Student: The target is restriction alleviation protein Lar from Eubacteriales: MKWLRNLESLSECDKVGSCPFCGSNDTGYNATKVNGDMGYVVIWCNECKKFYVISRAKITEKMKNSQDVPKGIF

The starting nanobody, numbered sequentially along its chain, is: QVQLVESGGGVVQPGRSLRLSCAASGFTSSIVGMGWYRQAPGKQRELVASIFIPNGRTNYADSVKGRFTISRDNSKNTMYLQMNSLKPEDTAVYYCATYVNGEDGSYRYWGQGTQVTVSS

Predicted complex (target, then binder):
């Protein structure tokens, strides 16, 4: 999975980092709790519009910069 | 082998209703979003309605709000578009689209389209 390092960085440092497909730093994420500490995470690149959804993810206290998924991603 | 099969299109008079269906099959990854797009002759394809599956959030084009309703059957990979109060301006080919996670990121798959014609 090409997003693996981005997910690790997000979990540890609250940063998605560079897009693994196009190299752009214009990336973002949404993290939403559904049940307790568990929920879903969406990560995306605003340049190439690629995204990935993690349907069962632990939402950590370090995830403080969640934003709504931009309309151009979906 | 991924397939999206639309159905339910046809020719109807203004003010009538149609219900479109989109059956998705052959996906090996979870479908994370679905939507309906349309393309009228001489126009660019436009989003009509979409649903983000993890939370059920829907989006609609302004031109169809209050008239069209997107829904899905949670037990099946099937999505519907209920189109009420149809107008001649709704005439277009309607395409089902899906978003899935893949090896290189999420992809957008398209059906072949179904014609909707609203005329007197």
């Amino acid at each position: 999975m090409k997003w693996l390092r981005n997910l690790e960085s997000l979990s540890e440092c609250d940063k998605v980092g560079s897009c693994p497909f196009c190299g752009s730093n214009d990336t973002g994420y949404n993290a939403t709790k559904v049940n307790g500490d568990m929920g879903y995470v969406v990560i995306w690149c605003n340049e190439c519009k690629k995204f990935y959804v993690i349907s069962r993810a632990k939402i950590t206290e370090k995830m403080k910069n969640s934003q709504d998924v931009p309309k151009g991603i979906f | 082998q991924v397939q999206l099969v639309e159905s339910g299109g046809g020719v109807v008079q203004p003010g009538r209703s149609l219900r479109l269906s989109c059956a998705a099959s052959g996906f090996t990854s979870s479908i994370v979003g679905m939507g309906w797009y349309r393309q009228a002759p001489g126009k660019q394809r436009e989003l009509v309605a979409s649903i983000f599956i993890p939370n059920g959030r829907t989006n609609y084009a302004d031109s169809v709000k209050g008239r069209f309703t997107i829904s899905r059957d949670n037990s099946k990979n099937t999505m519907y578009l209920q189109m009420n109060s149809l107008k001649p301006e709704d005439t277009a080919v309607y395409y089902c689209a899906t978003y899935v996670n893949g090896e290189d990121g999420s992809y957008r798959y398209w059906g072949q389209g179904t014609q909707v014609t609203v005329s007197s």

Tutor: Every structure and change in binding described here is predicted, not measured.

Student: For the first step, does F52S/N55S/S106G push the nanobody's affinity up or down?

Tutor: Down, by prediction. The mutations shrink side chains in the CDR2 and CDR3 binding loops, but neither design docks reliably, so contacts cannot explain the drop.

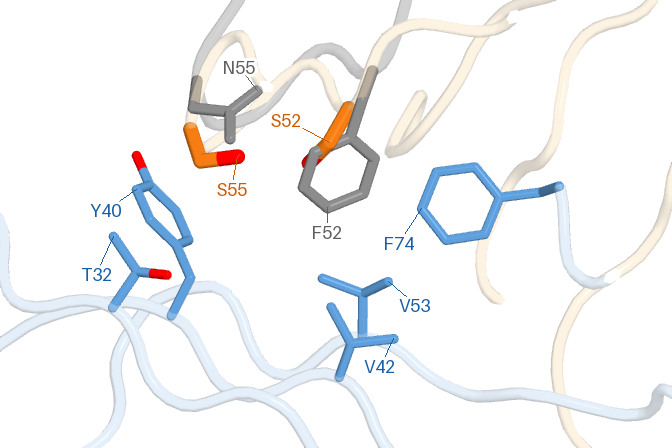
F52S/N55S, with old side chains gray, new ones orange, and target residues including Tyr40, Val42 and Val53 blue. Each close-up shows one of several predicted models, with close polar atoms joined by dashes; a bond that most other predictions lack is treated as absent in the text.

Student: Is F52W/D104Y a gain or a loss for binding?

Tutor: A predicted loss. Both loops gain aromatic bulk, yet there is still no dependable pose to interpret.

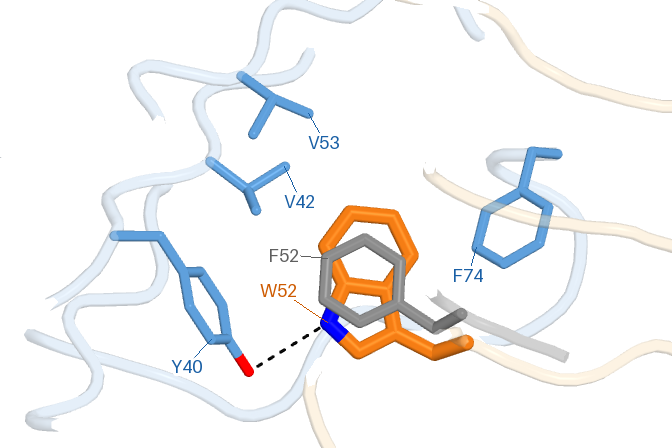
F52W with target Tyr40, Val42, Val53 and Phe74.

Student: Label E103D/D104Y/R108L as gain, loss or neutral.

Tutor: Loss, as computed. CDR3 sheds charged side chains without finding a clear site. The starting design remains the baseline.

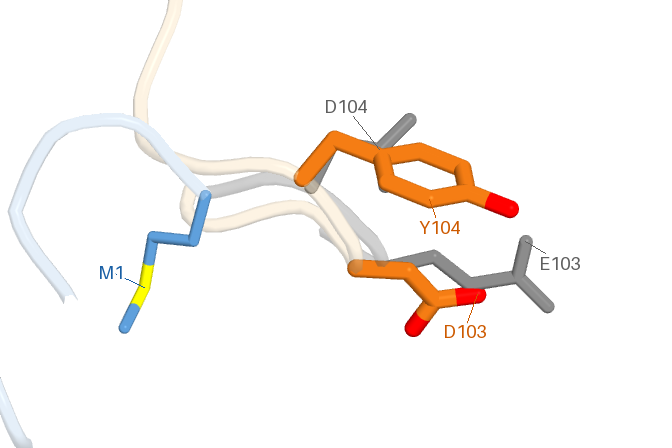
E103D/D104Y with target Met1, the old binder laid onto the new pose.

Student: Estimate whether G33W/S50V/Y99W improves, impairs or maintains binding.

Tutor: It is expected to improve binding greatly, and a well-defined complex appears. In CDR1, Trp33 replaces a bare glycine and covers target Val42, Phe51, Val53, Val69 and Phe74. Val50 in CDR2 meets that same Phe74, and Trp99 in CDR3 meets both phenylalanines. Burying this oily patch plausibly anchors the nanobody, though the mutations share the credit. This becomes the baseline.

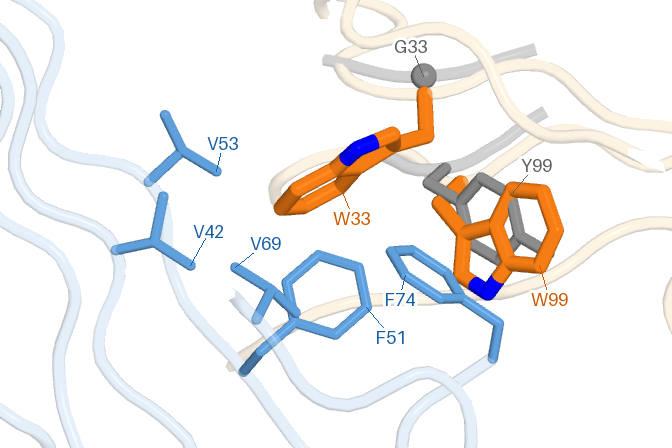
G33W/Y99W with target Val42, Phe51, Val53, Val69 and Phe74.

Student: How does W33V/G105L compare with that baseline?

Tutor: It is predicted to underperform. The smaller Val33 keeps target Phe51 and Phe74 but loses all three valines. Leu105 picks up target Phe21 and Lys50, while contacts shift elsewhere, including a lost hydrogen bond from binder Tyr60 to target Lys71. The gains apparently fail to cover the losses.

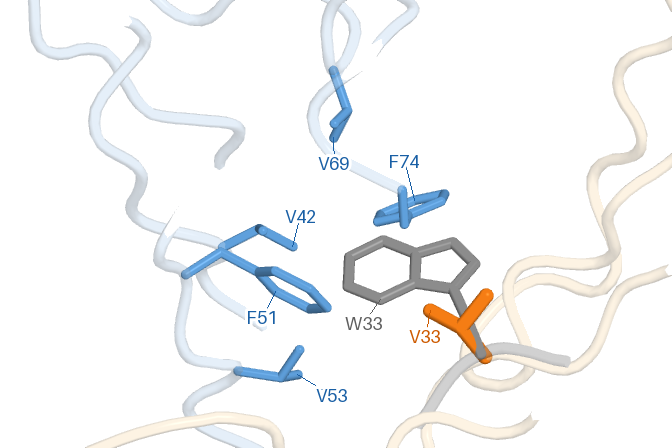
W33V with target Val42, Phe51, Val53, Val69 and Phe74.

Student: Could W33R/P54L/N59L give a tighter hold?

Tutor: No, the modelled hold is far looser, and the pose becomes uncertain. Arginine would bring a charge to the hydrophobic patch that binder Trp33 covered, a plausible cause, although the CDR2 mutations come with it.

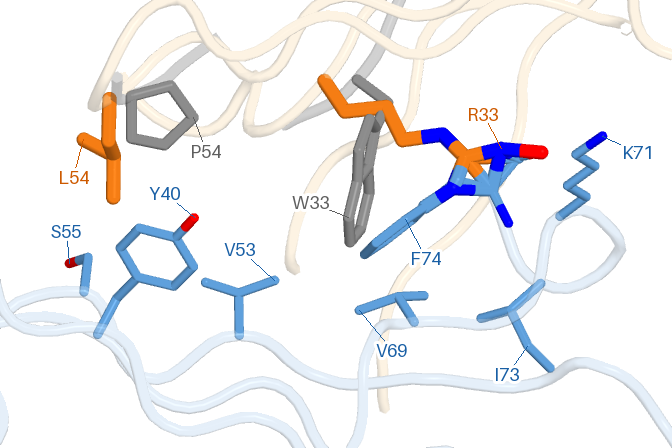
W33R/P54L with target residues including Tyr40, Val53 and Phe74.

Student: Does W33G/W99Y move affinity up or down?

Tutor: Far down, the prediction says. Removing both tryptophans from target Phe51 and Phe74 leaves no reliable complex. Only S50V remains, so that mutation alone is insufficient.

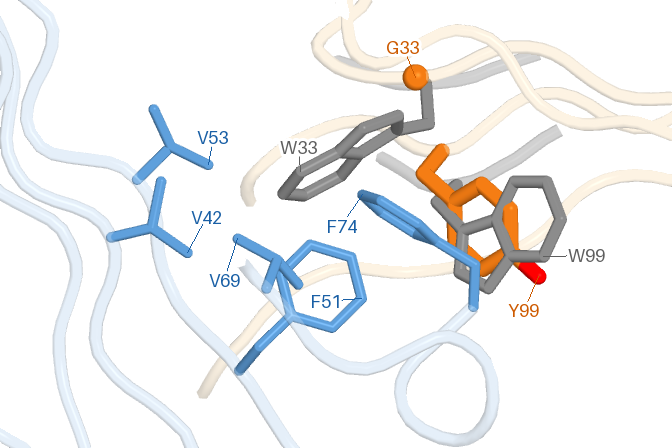
W33G/W99Y with target residues including Phe51, Val53 and Phe74.

Student: Would you call R57T/S106I/R108Y a gain or a loss?

Tutor: A large computed loss, with no settled pose. In the baseline, Arg57 forms a salt bridge with target Asp68, and Ser106 hydrogen-bonds to the backbone of target Phe51. Threonine lacks the charge and isoleucine the hydroxyl, so either could matter. Arg108 only grazed target Phe74.

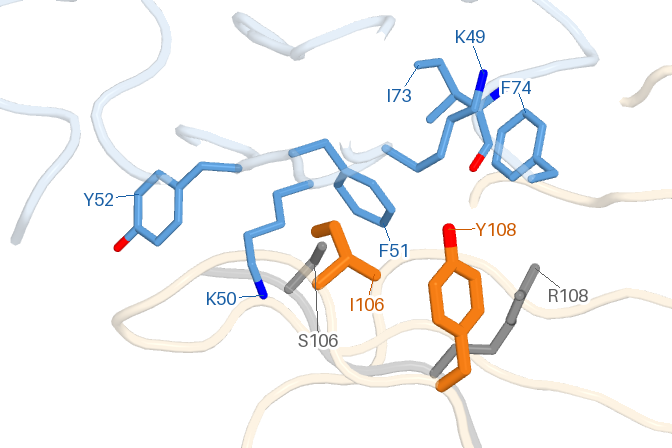
S106I/R108Y laid onto the earlier pose, with target residues including Lys50, Phe51 and Phe74.

Student: Is W33Y/F52A/G102I gain, loss or neutral?

Tutor: About neutral in the model, so the baseline stays. Tyr33 retains target Phe51, Val53 and Phe74, suggesting that another aromatic can serve here. Ala52 gives up packing against target Tyr40, Val42 and Val53, while Ile102, like the glycine before it, merely brushes target Tyr52. The contacts don't explain why the lost packing costs so little.

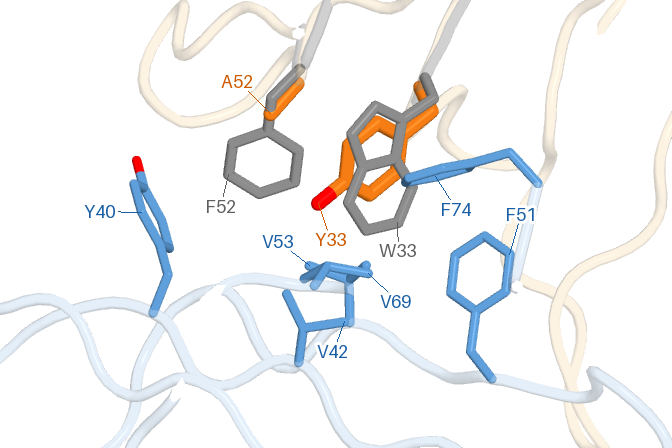
W33Y/F52A with target residues including Tyr40, Phe51 and Phe74.

Student: Should W33Q/F52M improve, impair or maintain binding?

Tutor: It is predicted to impair binding severely, leaving the placement unclear. Two rings that lay against target Val42 and Val53 become flexible chains, and polar glutamine probably suits that greasy surface poorly.

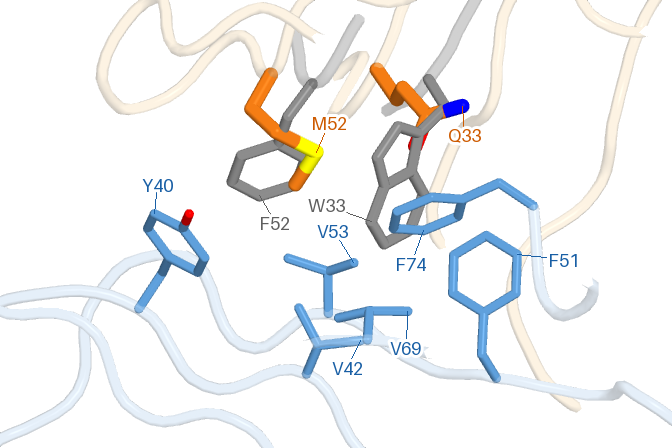
W33Q/F52M with target residues including Val42, Phe51 and Val53.

Student: Evaluate W99Y/N101Q against the baseline.

Tutor: It falls far behind in the prediction and no longer docks convincingly. Tyrosine offers target Phe51 and Phe74 less ring surface. Binder Asn101 lay against target Tyr52 and hydrogen-bonded to the backbone of target Val53, a fit that the longer glutamine may spoil.

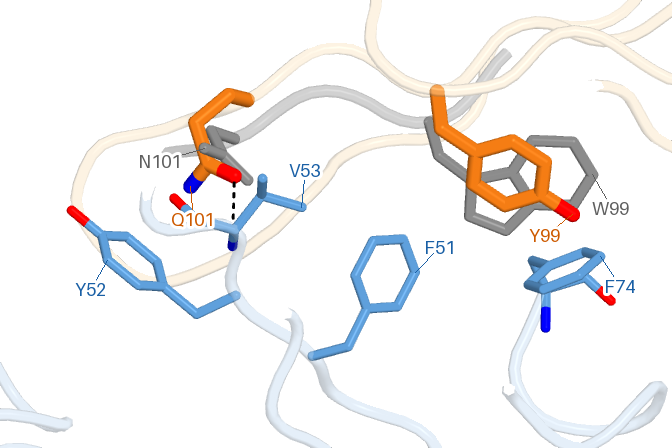
W99Y/N101Q with target Phe51, Tyr52, Val53 and Phe74.

Student: Might P54W/W99V tighten the hold?

Tutor: No, a much looser hold is expected, without a trustworthy pose. Val99 may be too short to span the target's phenylalanines, and tryptophan may crowd the spot where binder Pro54 met target Tyr40.

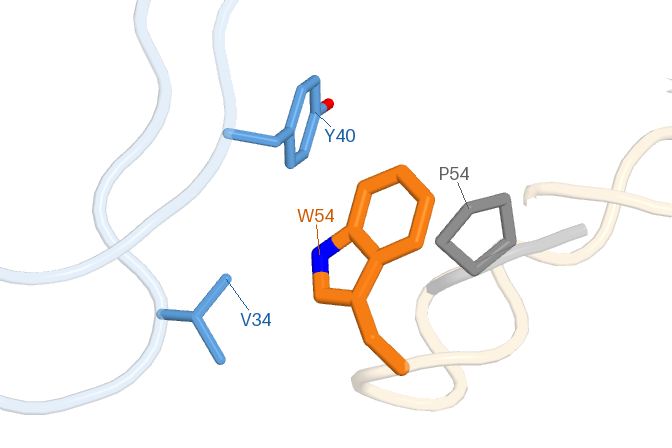
P54W with target Val34 and Tyr40.

Student: Which way does W99Y/N101Y push affinity?

Tutor: Sharply down, as modelled, and the docking is again uncertain. The binder's ring at 99 shrinks, while a bulky ring replaces the small amide that bonded to target Val53. This step cannot separate the two effects.

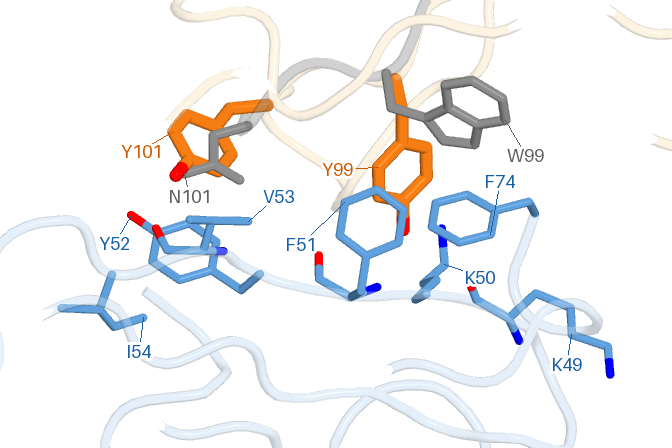
W99Y/N101Y laid onto the earlier pose, with target residues including Phe51, Tyr52, Val53 and Phe74.

Student: In your view, is P54L/N59T a gain or a loss?

Tutor: A predicted gain, and the new baseline. In CDR2, Leu54 keeps proline's contact with target Tyr40, adds a backbone hydrogen bond to it, and reaches target Ser55. Replacing proline frees the backbone and supplies an NH, which may permit that bond. Thr59 rests against target Lys71, which asparagine hardly reached. Since P54L also appeared in W33R/P54L/N59L, its partners probably caused that earlier loss.

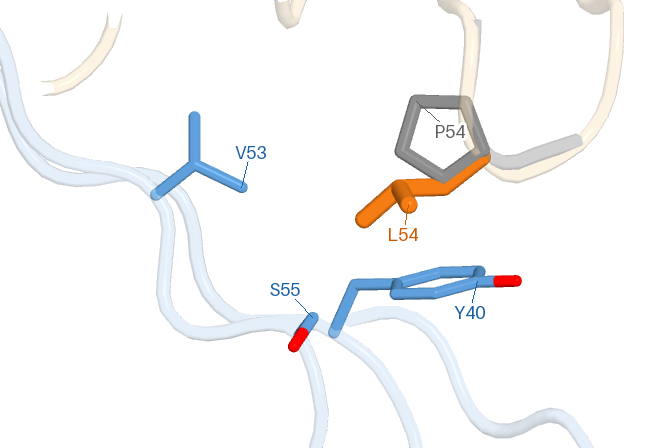
P54L with target Tyr40, Val53 and Ser55.

Student: Classify W33Y/D104L/Y107E as gain, loss or neutral.

Tutor: Gain, by computation, and all three mutations carry forward. In CDR3, Leu104 settles against target Lys2 and Phe21, which aspartate only skimmed, and binder Ser106 gains backbone hydrogen bonds with target Lys50 and Phe51. Leucine suits a phenyl ring and lysine's hydrocarbon stem, so it may help seat the loop. Tyr33 keeps target Phe51 and Phe74 but releases Val42 and Val53. Binder position 107 makes no lasting contact either way.

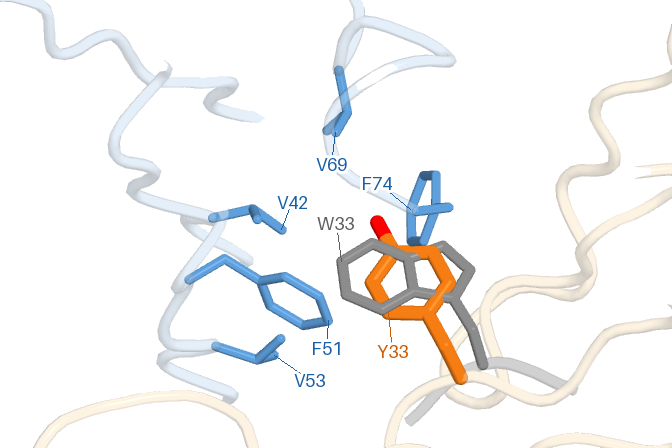
W33Y with target residues including Val42, Phe51, Val53 and Phe74.

Student: Do you expect L54N/L104E/S106V to improve, impair or maintain binding?

Tutor: It is expected to impair binding greatly. Asn54 still touches target Tyr40 but loses the hydrogen bond and the contact with target Ser55. Glu104 stays against target Lys2 and Phe21, placing a charge beside the ring. Val106 keeps its backbone pairing with target Phe51 but loses the hydroxyl's bond to it, along with the backbone bond to target Lys50. These changes probably add up.

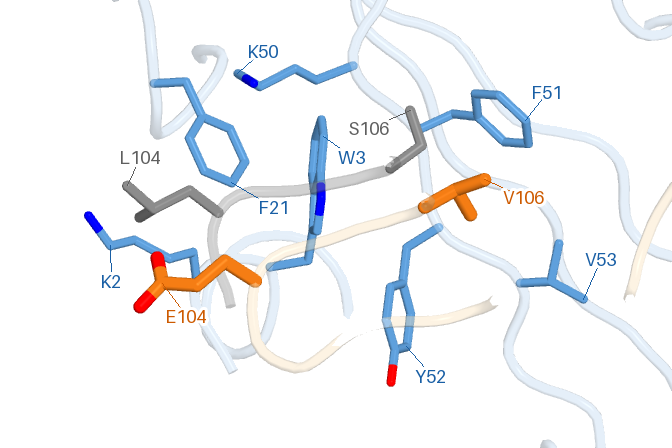
L104E/S106V with target residues including Lys2, Phe21, Lys50 and Phe51.

Student: How does Y33L/W99F fare against the baseline?

Tutor: It is predicted to underperform by a wide margin. Both new residues still touch target Phe51 and Phe74, yet CDR2 loses its hydrogen bond to target Tyr40 and its packing on target Val53 and Lys71. Smaller side chains may fill the core less well and shift the binder, so hydrophobicity alone seems insufficient.

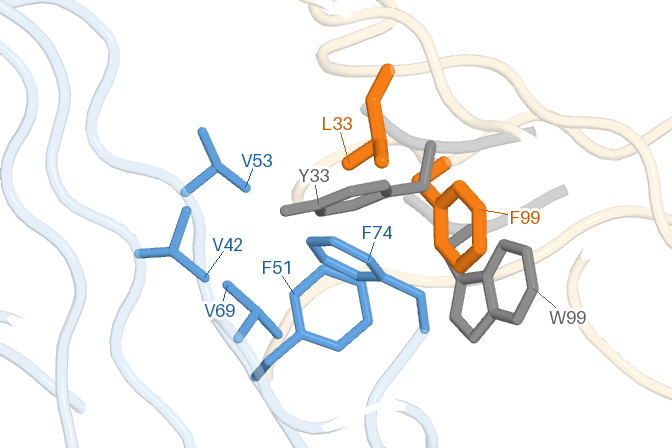
Y33L/W99F with target residues including Phe51, Val53 and Phe74.

Student: Could Y33A/W99Y/N101L grip the target more tightly?

Tutor: No, the computed grip is far looser, with no definite pose. Ala33 and Tyr99 offer the target's phenylalanines less surface, and Leu101 lacks an amide for the backbone of target Val53. Any of these could contribute.

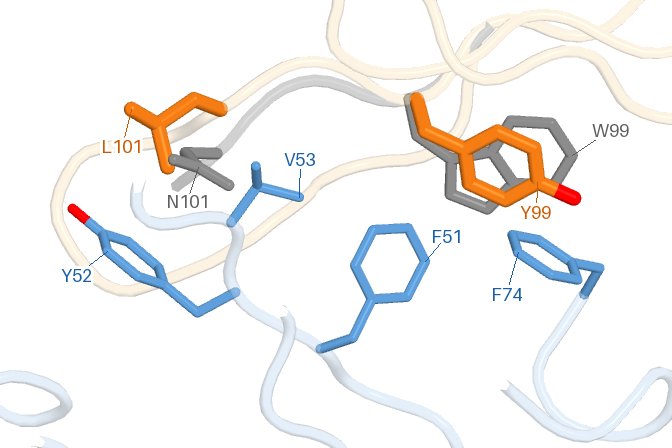
W99Y/N101L laid onto the earlier pose, with target Phe51, Tyr52, Val53 and Phe74.

Student: Which design is best overall?

Tutor: The one carrying G33Y/S50V/P54L/N59T/Y99W/D104L/Y107E, predicted to bind far better than the start: QVQLVESGGGVVQPGRSLRLSCAASGFTSSIVYMGWYRQAPGKQRELVAVIFILNGRTTYADSVKGRFTISRDNSKNTMYLQMNSLKPEDTAVYYCATWVNGELGSERYWGQGTQVTVSS

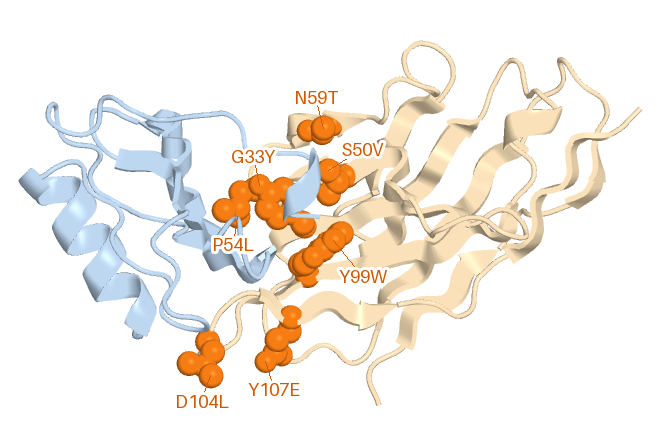
The final complex, with the target pale blue, the binder pale orange and side chains that differ from the start as orange spheres.

Student: What does this target want from a binder?

Tutor: The predictions favor an aromatic core over target Phe51 and Phe74: tryptophan at binder position 99 and tyrosine or tryptophan at 33, supported by Val50. Around it, they favor leucine at 54 against target Tyr40 and at 104 against target Phe21, with small polar Asn101 and Ser106 bonding to the target's backbone. Binder Arg57 and Asp62 complement the charges of target Asp68 and Lys71, and binder Thr59 also rests on that lysine.

They disfavor small, aliphatic, charged or amide side chains at binder position 33, smaller replacements for Trp99, and bulkier residues at 101 or 106. Because the mutations come in groups, each of these preferences remains an inference.